Fitting a minibinder to a TNase-like protein

A phenylalanine in a loop of the target, a TNase-like domain-containing protein, lay against the first two helices of a 71-residue, three-helix minibinder. Around that ring, the target offered hydrophobic side chains, charged groups and stretches of exposed backbone. All structures and binding effects described here were inferred by computation, and none was observed in an experiment.

Target sequence: MKELYIYRVKSVHKVVDGDTIDVDIDLGFDISVTKRVRLAGIDTPESRTKNKYEKKLGLESKEWLKKQLEGVKSILIKTELPNSTEKYGRILGWLYINDDPKSVNDHMIEQGYAWFYMGDTKVKDFDLLENRRKNQ

Starting binder: MDLSKFTPRQRRLFRRGVRQGRAYLRAGNYDLAIIVAYDGVVSSFPRQIRAAFRAMLRYFRYRKRLAREAQ

Modelled complex:
Amino acid sequence: MKELYIYRVKSVHKVVDGDTIDVDIDLGFDISVTKRVRLAGIDTPESRTKNKYEKKLGLESKEWLKKQLEGVKSILIKTELPNSTEKYGRILGWLYINDDPKSVNDHMIEQGYAWFYMGDTKVKDFDLLENRRKNQ
Amino acid sequence: MDLSKFTPRQRRLFRRGVRQGRAYLRAGNYDLAIIVAYDGVVSSFPRQIRAAFRAMLRYFRYRKRLAREAQ
Repeated sequence: MKELYIYRVKSVHKVVDGDTIDVDIDLGFDISVTKRVRLAGIDTPESRTKNKYEKKLGLESKEWLKKQLEGVKSILIKTELPNSTEKYGRILGWLYINDDPKSVNDHMIEQGYAWFYMGDTKVKDFDLLENRRKNQ
Repeated sequence: MDLSKFTPRQRRLFRRGVRQGRAYLRAGNYDLAIIVAYDGVVSSFPRQIRAAFRAMLRYFRYRKRLAREAQ
């Protein structure tokens, strides 16, 4: 059985881009730590690129994520320590808001704001994302 | 299928895709399961691995159809 760690997010400092956020993790006992979280299992268009089409889609993914995190009652992060790519204090995990049993990661895939990322995807298919958005 | 002729990275990524696709299927997330299988089909995997993902894709689409018809 894989060990899972669940962290409560005290606050969101910054949405860095569509797959990366900076948060304060609530450890209890009035202790918190600031961590950068990479959303597991997804890839998003780059928002800081010279390619105008990719940049547009990347900014839209980033904005979508910002909107999901506004006014939420709770934010949880799930991660697997043995399978985490966490180095130097970064967290790789799945983000959950409120009482939704489906991760934000999965919502982004379904709604066309992220690709599923297996680790070996060769070519970015921007039309796939836009087509998925249309079929919502 | 005999995985011994593939690289450790290819084997790891294939197993990850299979596990994730099956997990989505068990949870009733048929569209996500289909997305995982399709990603395997169109990725840079060797032909035999892509064929395995293609078989998964057909099965997941079948399971989605059955679930809708049972409504």

Each variant was made from the best binder so far, called the parent, and compared with it.

The first change, R61→E, replaced an arginine in the binder's third helix that had no lasting contact with the target. The predicted effect was neutral, and the parent stayed. The glutamate found no partner either, which probably explains why reversing the charge mattered so little.

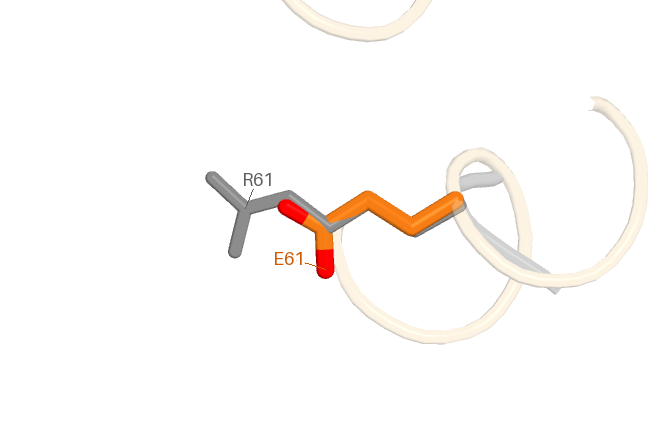
R61→E, with no target residue near enough to draw; close-ups show the old side chain in gray, the new one in orange and target residues in blue. Here and below, any dashes link polar atoms that lie close in one sampled model; the text goes by what most predictions agree on, which may be fewer bonds.

Next, G17→W was paired with I35→E. The glycine, in the first helix, had grazed the target's M118, while the isoleucine, in the second, had rested on the target's I109 and R132. The predicted effect was strongly negative, and the binder could not be placed with confidence. The bulky tryptophan may have crowded the interface, or the glutamate may have been a poor neighbor for the target's hydrophobic I109.

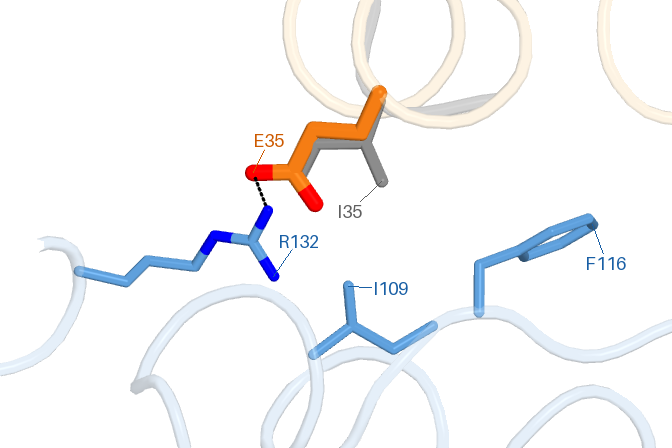
I35→E beside the target's I109, F116 and R132.

I35→V trimmed a single carbon from that same isoleucine. This had a negative predicted effect. Valine still reached the target's I109 and R132, but presumably filled the space against them less completely.

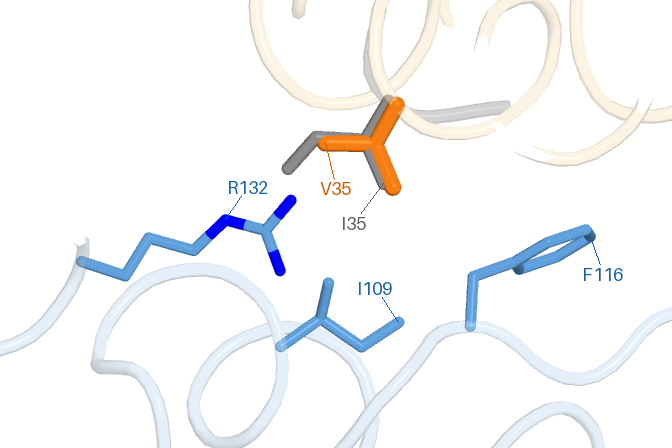
I35→V with target residues I109, F116 and R132.

In the first helix, R9→Q replaced an arginine that hydrogen-bonded to the backbone of the target's G119. The prediction hardly moved, and the change was not kept. Glutamine only brushed G119, suggesting that the bond had contributed little.

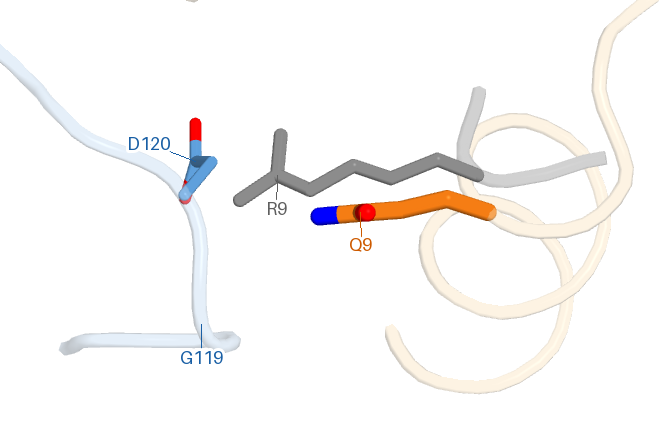
R9→Q near the target's G119 and D120.

Two turns along, R16→E reversed the charge of an arginine bonded to the backbone of the target's M118. Here the predicted effect was negative. Glutamate held no steady contact, and the binder's R9 and L13 lost contacts with the target's loop at G119 and D120. New contacts formed along the second helix, though the binder's D31 also came close to the like-charged E110 of the target. Arginine can donate hydrogen bonds to backbone carbonyls and a charged glutamate cannot, which may have loosened the hold on this loop.

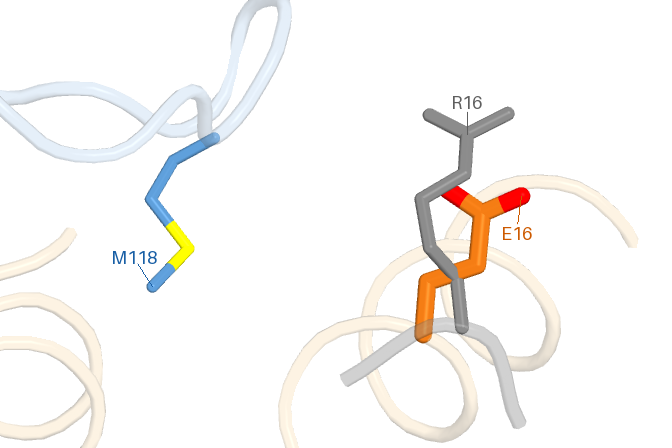
R16→E next to the target's M118.

Y24→M exchanged a first-helix tyrosine that both leaned on the target's D106 and hydrogen-bonded to it. The result was a large negative predicted effect, with no reliable arrangement of the complex. Methionine has neither the rigid ring nor the hydroxyl that suits a carboxylate, and either loss could have been responsible.

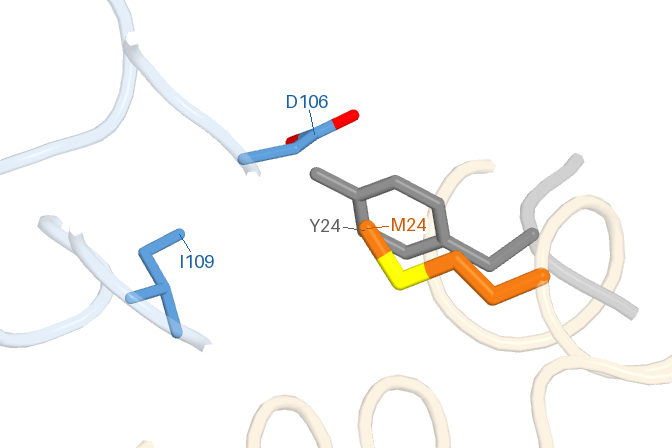
Y24→M with the target's D106 and I109.

D39→E lengthened a second-helix aspartate that lay against the target's loop phenylalanine, F116. The predicted effect was positive, and this variant became the parent. Glutamate packed against the target's W115, F116 and L128, hydrogen-bonded to the backbone of F116 and Y117, and formed a salt bridge with R132. One extra carbon apparently carried the same charge within reach of better partners. The binder also shifted: its I35 left the target's I109, and its R16 traded the target's M118 backbone for that of G41 and F116, while settling against F116.

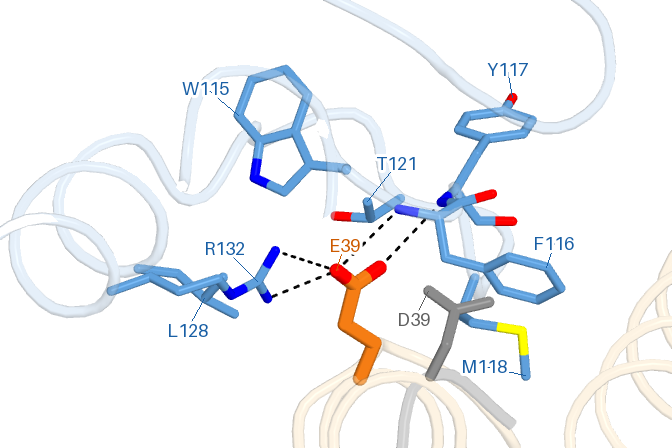
D39→E among the target's W115, F116, Y117, M118, T121, L128 and R132.

With E39 in place, I35→L altered the isoleucine that now rested on the target's R132. Its predicted effect was sharply negative, leaving the binder's position uncertain. Leucine has the same atoms as isoleucine but branches farther from the backbone. Taken with the valine result, this suggested that the position was sensitive to both shape and size.

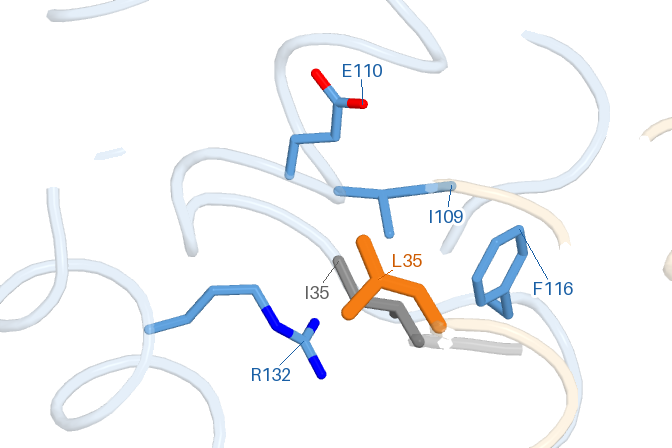
I35→L beside the target's I109, E110, F116 and R132.

R68→E reversed a charge near the end of the third helix, where the arginine had no steady partner on the target. The predicted effect was positive, so the change was carried forward. Glutamate made no lasting contact either, although the binder's F53 now packed against the target's Y117. The contacts at position 68 do not explain the gain.

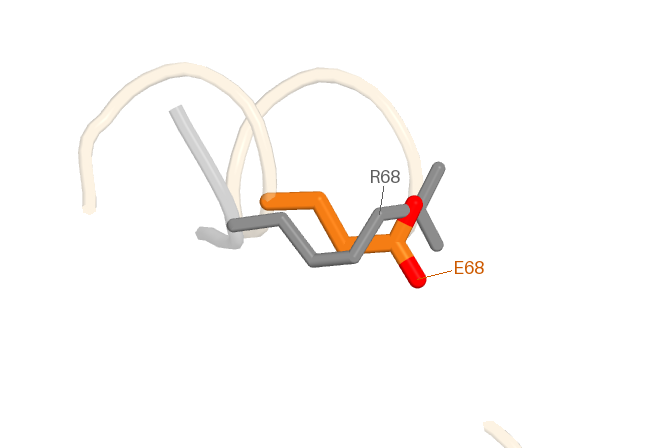
R68→E, with no target residue close enough to show.

Y38→F and G40→F came together on either side of the binder's E39. The tyrosine had lain against the target's L128, and the glycine had skimmed the target's Y117. Their joint predicted effect was strongly negative, and no dependable pose emerged. There may have been no room for a ring in place of glycine, but the loss of the tyrosine hydroxyl could also have mattered.

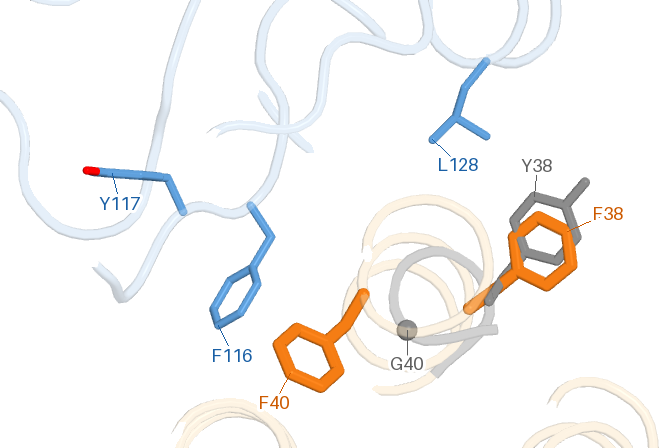
Y38→F and G40→F with the target's F116, Y117 and L128.

Another variant combined R16→Q with I35→D. The arginine had bonded to the target's backbone at G41 and F116 and leaned on F116, while the isoleucine had met the target's R132. The pair was heavily negative in its predicted effect, and the complex could not be modelled confidently. Glutamine has a shorter reach than arginine, and aspartate offers little hydrophobic surface and sits poorly in helices, so either could have contributed.

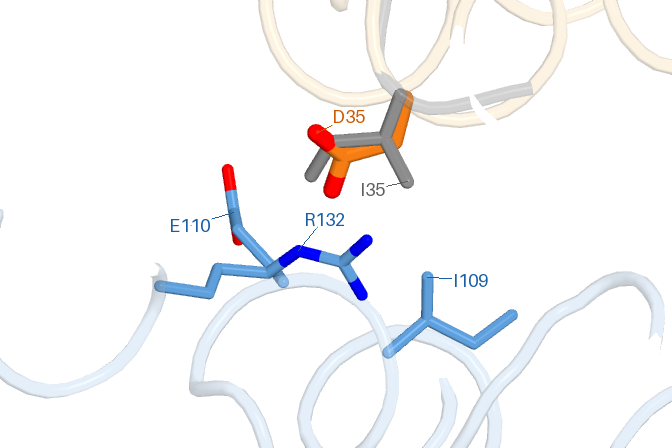
I35→D laid onto the parent's pose, with the target's I109, E110 and R132.

R16→I changed that arginine alone. The predicted effect was negative. Isoleucine still touched the target's F116 but made none of the arginine's backbone hydrogen bonds, and the binder's F53 lost the target's Y117. As with glutamate at this position, the likely shortcoming was the absence of a long hydrogen-bond donor.

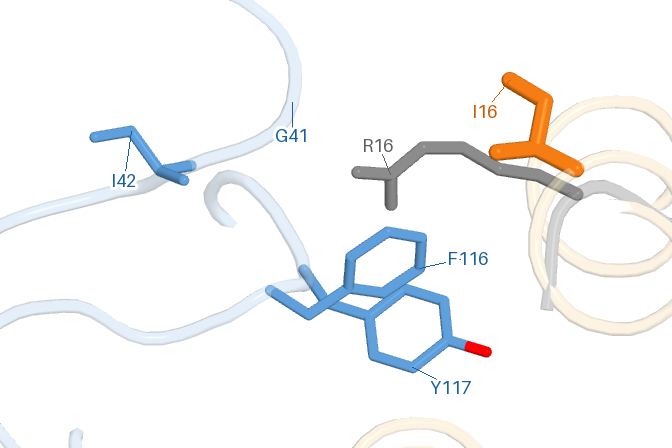
R16→I near the target's G41, I42, F116 and Y117.

Then came R9→S with V36→A. In this parent the arginine packed against the target's D120 and formed a salt bridge with it, and the second-helix valine sat on the target's F116. A large negative predicted effect followed, without a trustworthy placement of the binder. Both side chains had been shortened, so the cause could have been a lost salt bridge, thinner cover for the phenylalanine, or both.

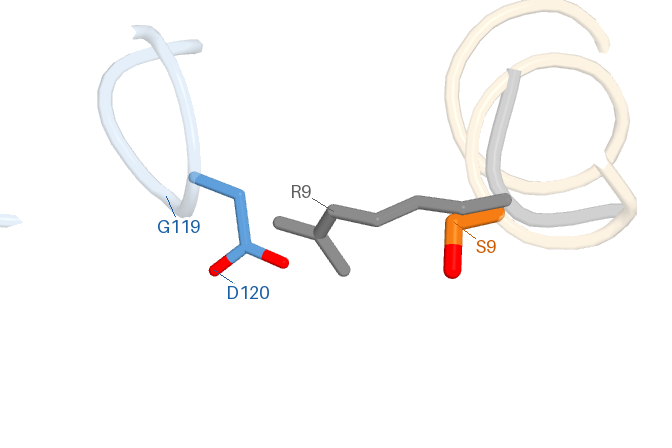
R9→S overlaid on the parent's pose, with the target's G119 and D120.

R9→S was also tried with I35→D, replacing the binder's contacts to the target's D120 and R132, respectively. Again the predicted effect was strongly negative and the pose unresolved. The earlier single changes at position 35 made the aspartate a plausible cause, but serine was never tested alone.

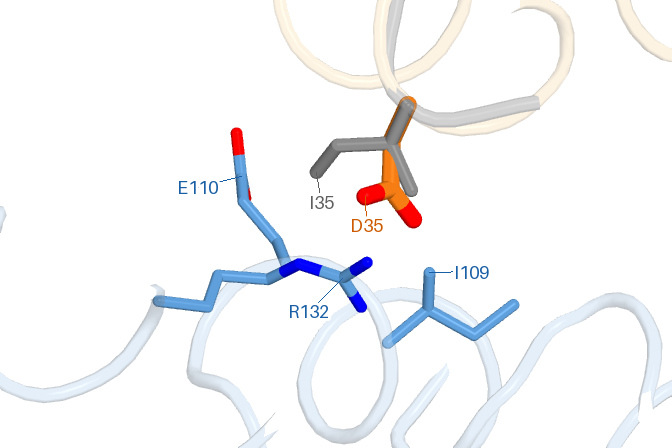
I35→D set onto the parent's pose, beside the target's I109, E110 and R132.

R9→K was combined with N29→W. The arginine had paired with the target's D120, and the asparagine, in the loop between the first two helices, had only just reached the target's K102. Together they had a positive predicted effect, and both entered the parent. Tryptophan lay against the target's P101 and K102, while lysine kept only a faint contact with D120. The binder's L13 also gained packing on the target's D120, and its L32 on the target's K102. A broad aromatic ring suits proline and the hydrocarbon stem of lysine, which may explain the gain, though neither change was isolated.

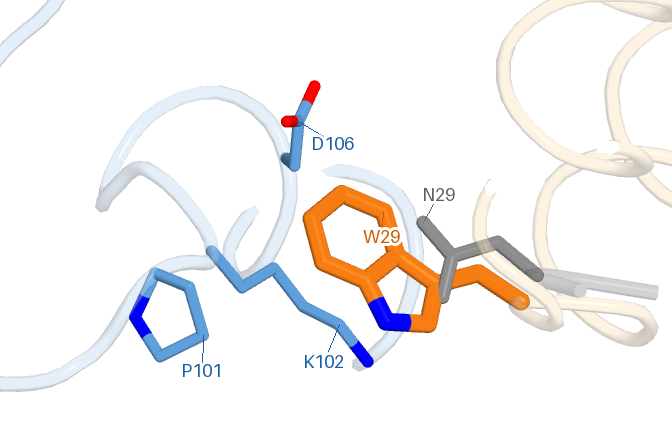
N29→W with the target's P101, K102 and D106.

L32→N and G40→I both altered the second helix. The leucine had nestled among the target's K102, D106, I109 and E110, and the glycine had lightly touched the target's Y117. The predicted effect was negative by a wide margin. Asparagine hydrogen-bonded to the target's K102 and the backbone of D106, while isoleucine found no steady contact. The binder shifted, and the target's Y117 lost its hydrogen bonds to the binder's backbone at L13 and G17, along with its packing against the binder's E39. The new polar bonds may have been a poor trade for leucine's packing, or bulk at position 40 may have displaced the helices.

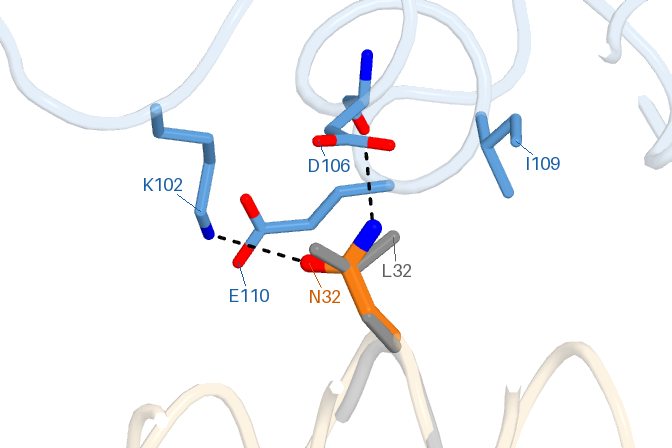
L32→N among the target's K102, D106, I109 and E110.

Y38→S removed the binder's ring that lay on the target's L128. The predicted effect was negative, and the parent was retained. Serine made no lasting contact, and the binder moved: its L13 lost the target's Y117 and its R16 lost the bond to the target's G41. New contacts, including a salt bridge from its E39 to the target's K122, apparently did not compensate. The tyrosine probably helped hold the second helix in position.

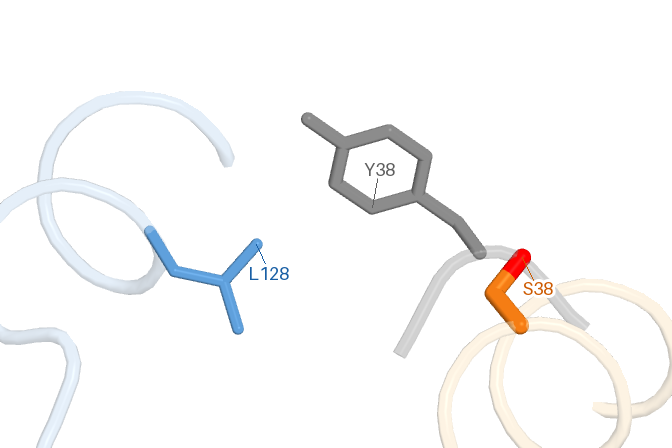
Y38→S next to the target's L128.

The best design overall carried R9→K, N29→W, D39→E and R68→E. Their combined predicted effect relative to the start was strongly positive, and the interface was modelled with confidence.

Final binder: MDLSKFTPKQRRLFRRGVRQGRAYLRAGWYDLAIIVAYEGVVSSFPRQIRAAFRAMLRYFRYRKRLAEEAQ

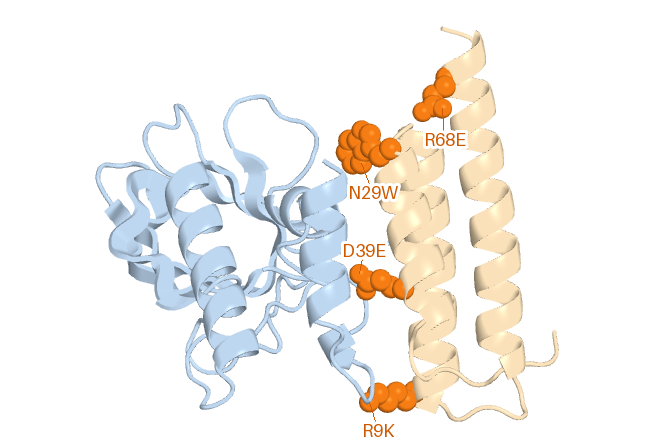
The whole final complex, with the target in pale blue, the binder in pale orange and the side chains that differ from the start as orange spheres.

For this target, the predictions favor a binder that surrounds the target's F116 and Y117 and hydrogen-bonds to the backbone there. On the binder, that means glutamate at 39, long enough to reach both the backbone and the target's R132, and arginine at 16 as a donor. The binder's Q20 and V36 cover the phenylalanine, while its L13, F45 and F53 meet the tyrosine. Farther out, the predictions favor tyrosine at 24 for the target's D106, isoleucine at 35 for its I109 and R132, and a large side chain such as tyrosine at 38 for its L128. Leucine at 32 and tryptophan at 29 also look useful, on the evidence of paired changes, and glutamate at 68 helped for reasons that remain unclear.

The predictions argue against even conservative swaps at binder position 35, and against giving up the arginine at 16 or the tyrosine at 24. More tentatively, since these changes were never made alone, they discourage bulky replacements for the binder's glycines at 17 and 40, a smaller side chain at 36, and a polar one at 32.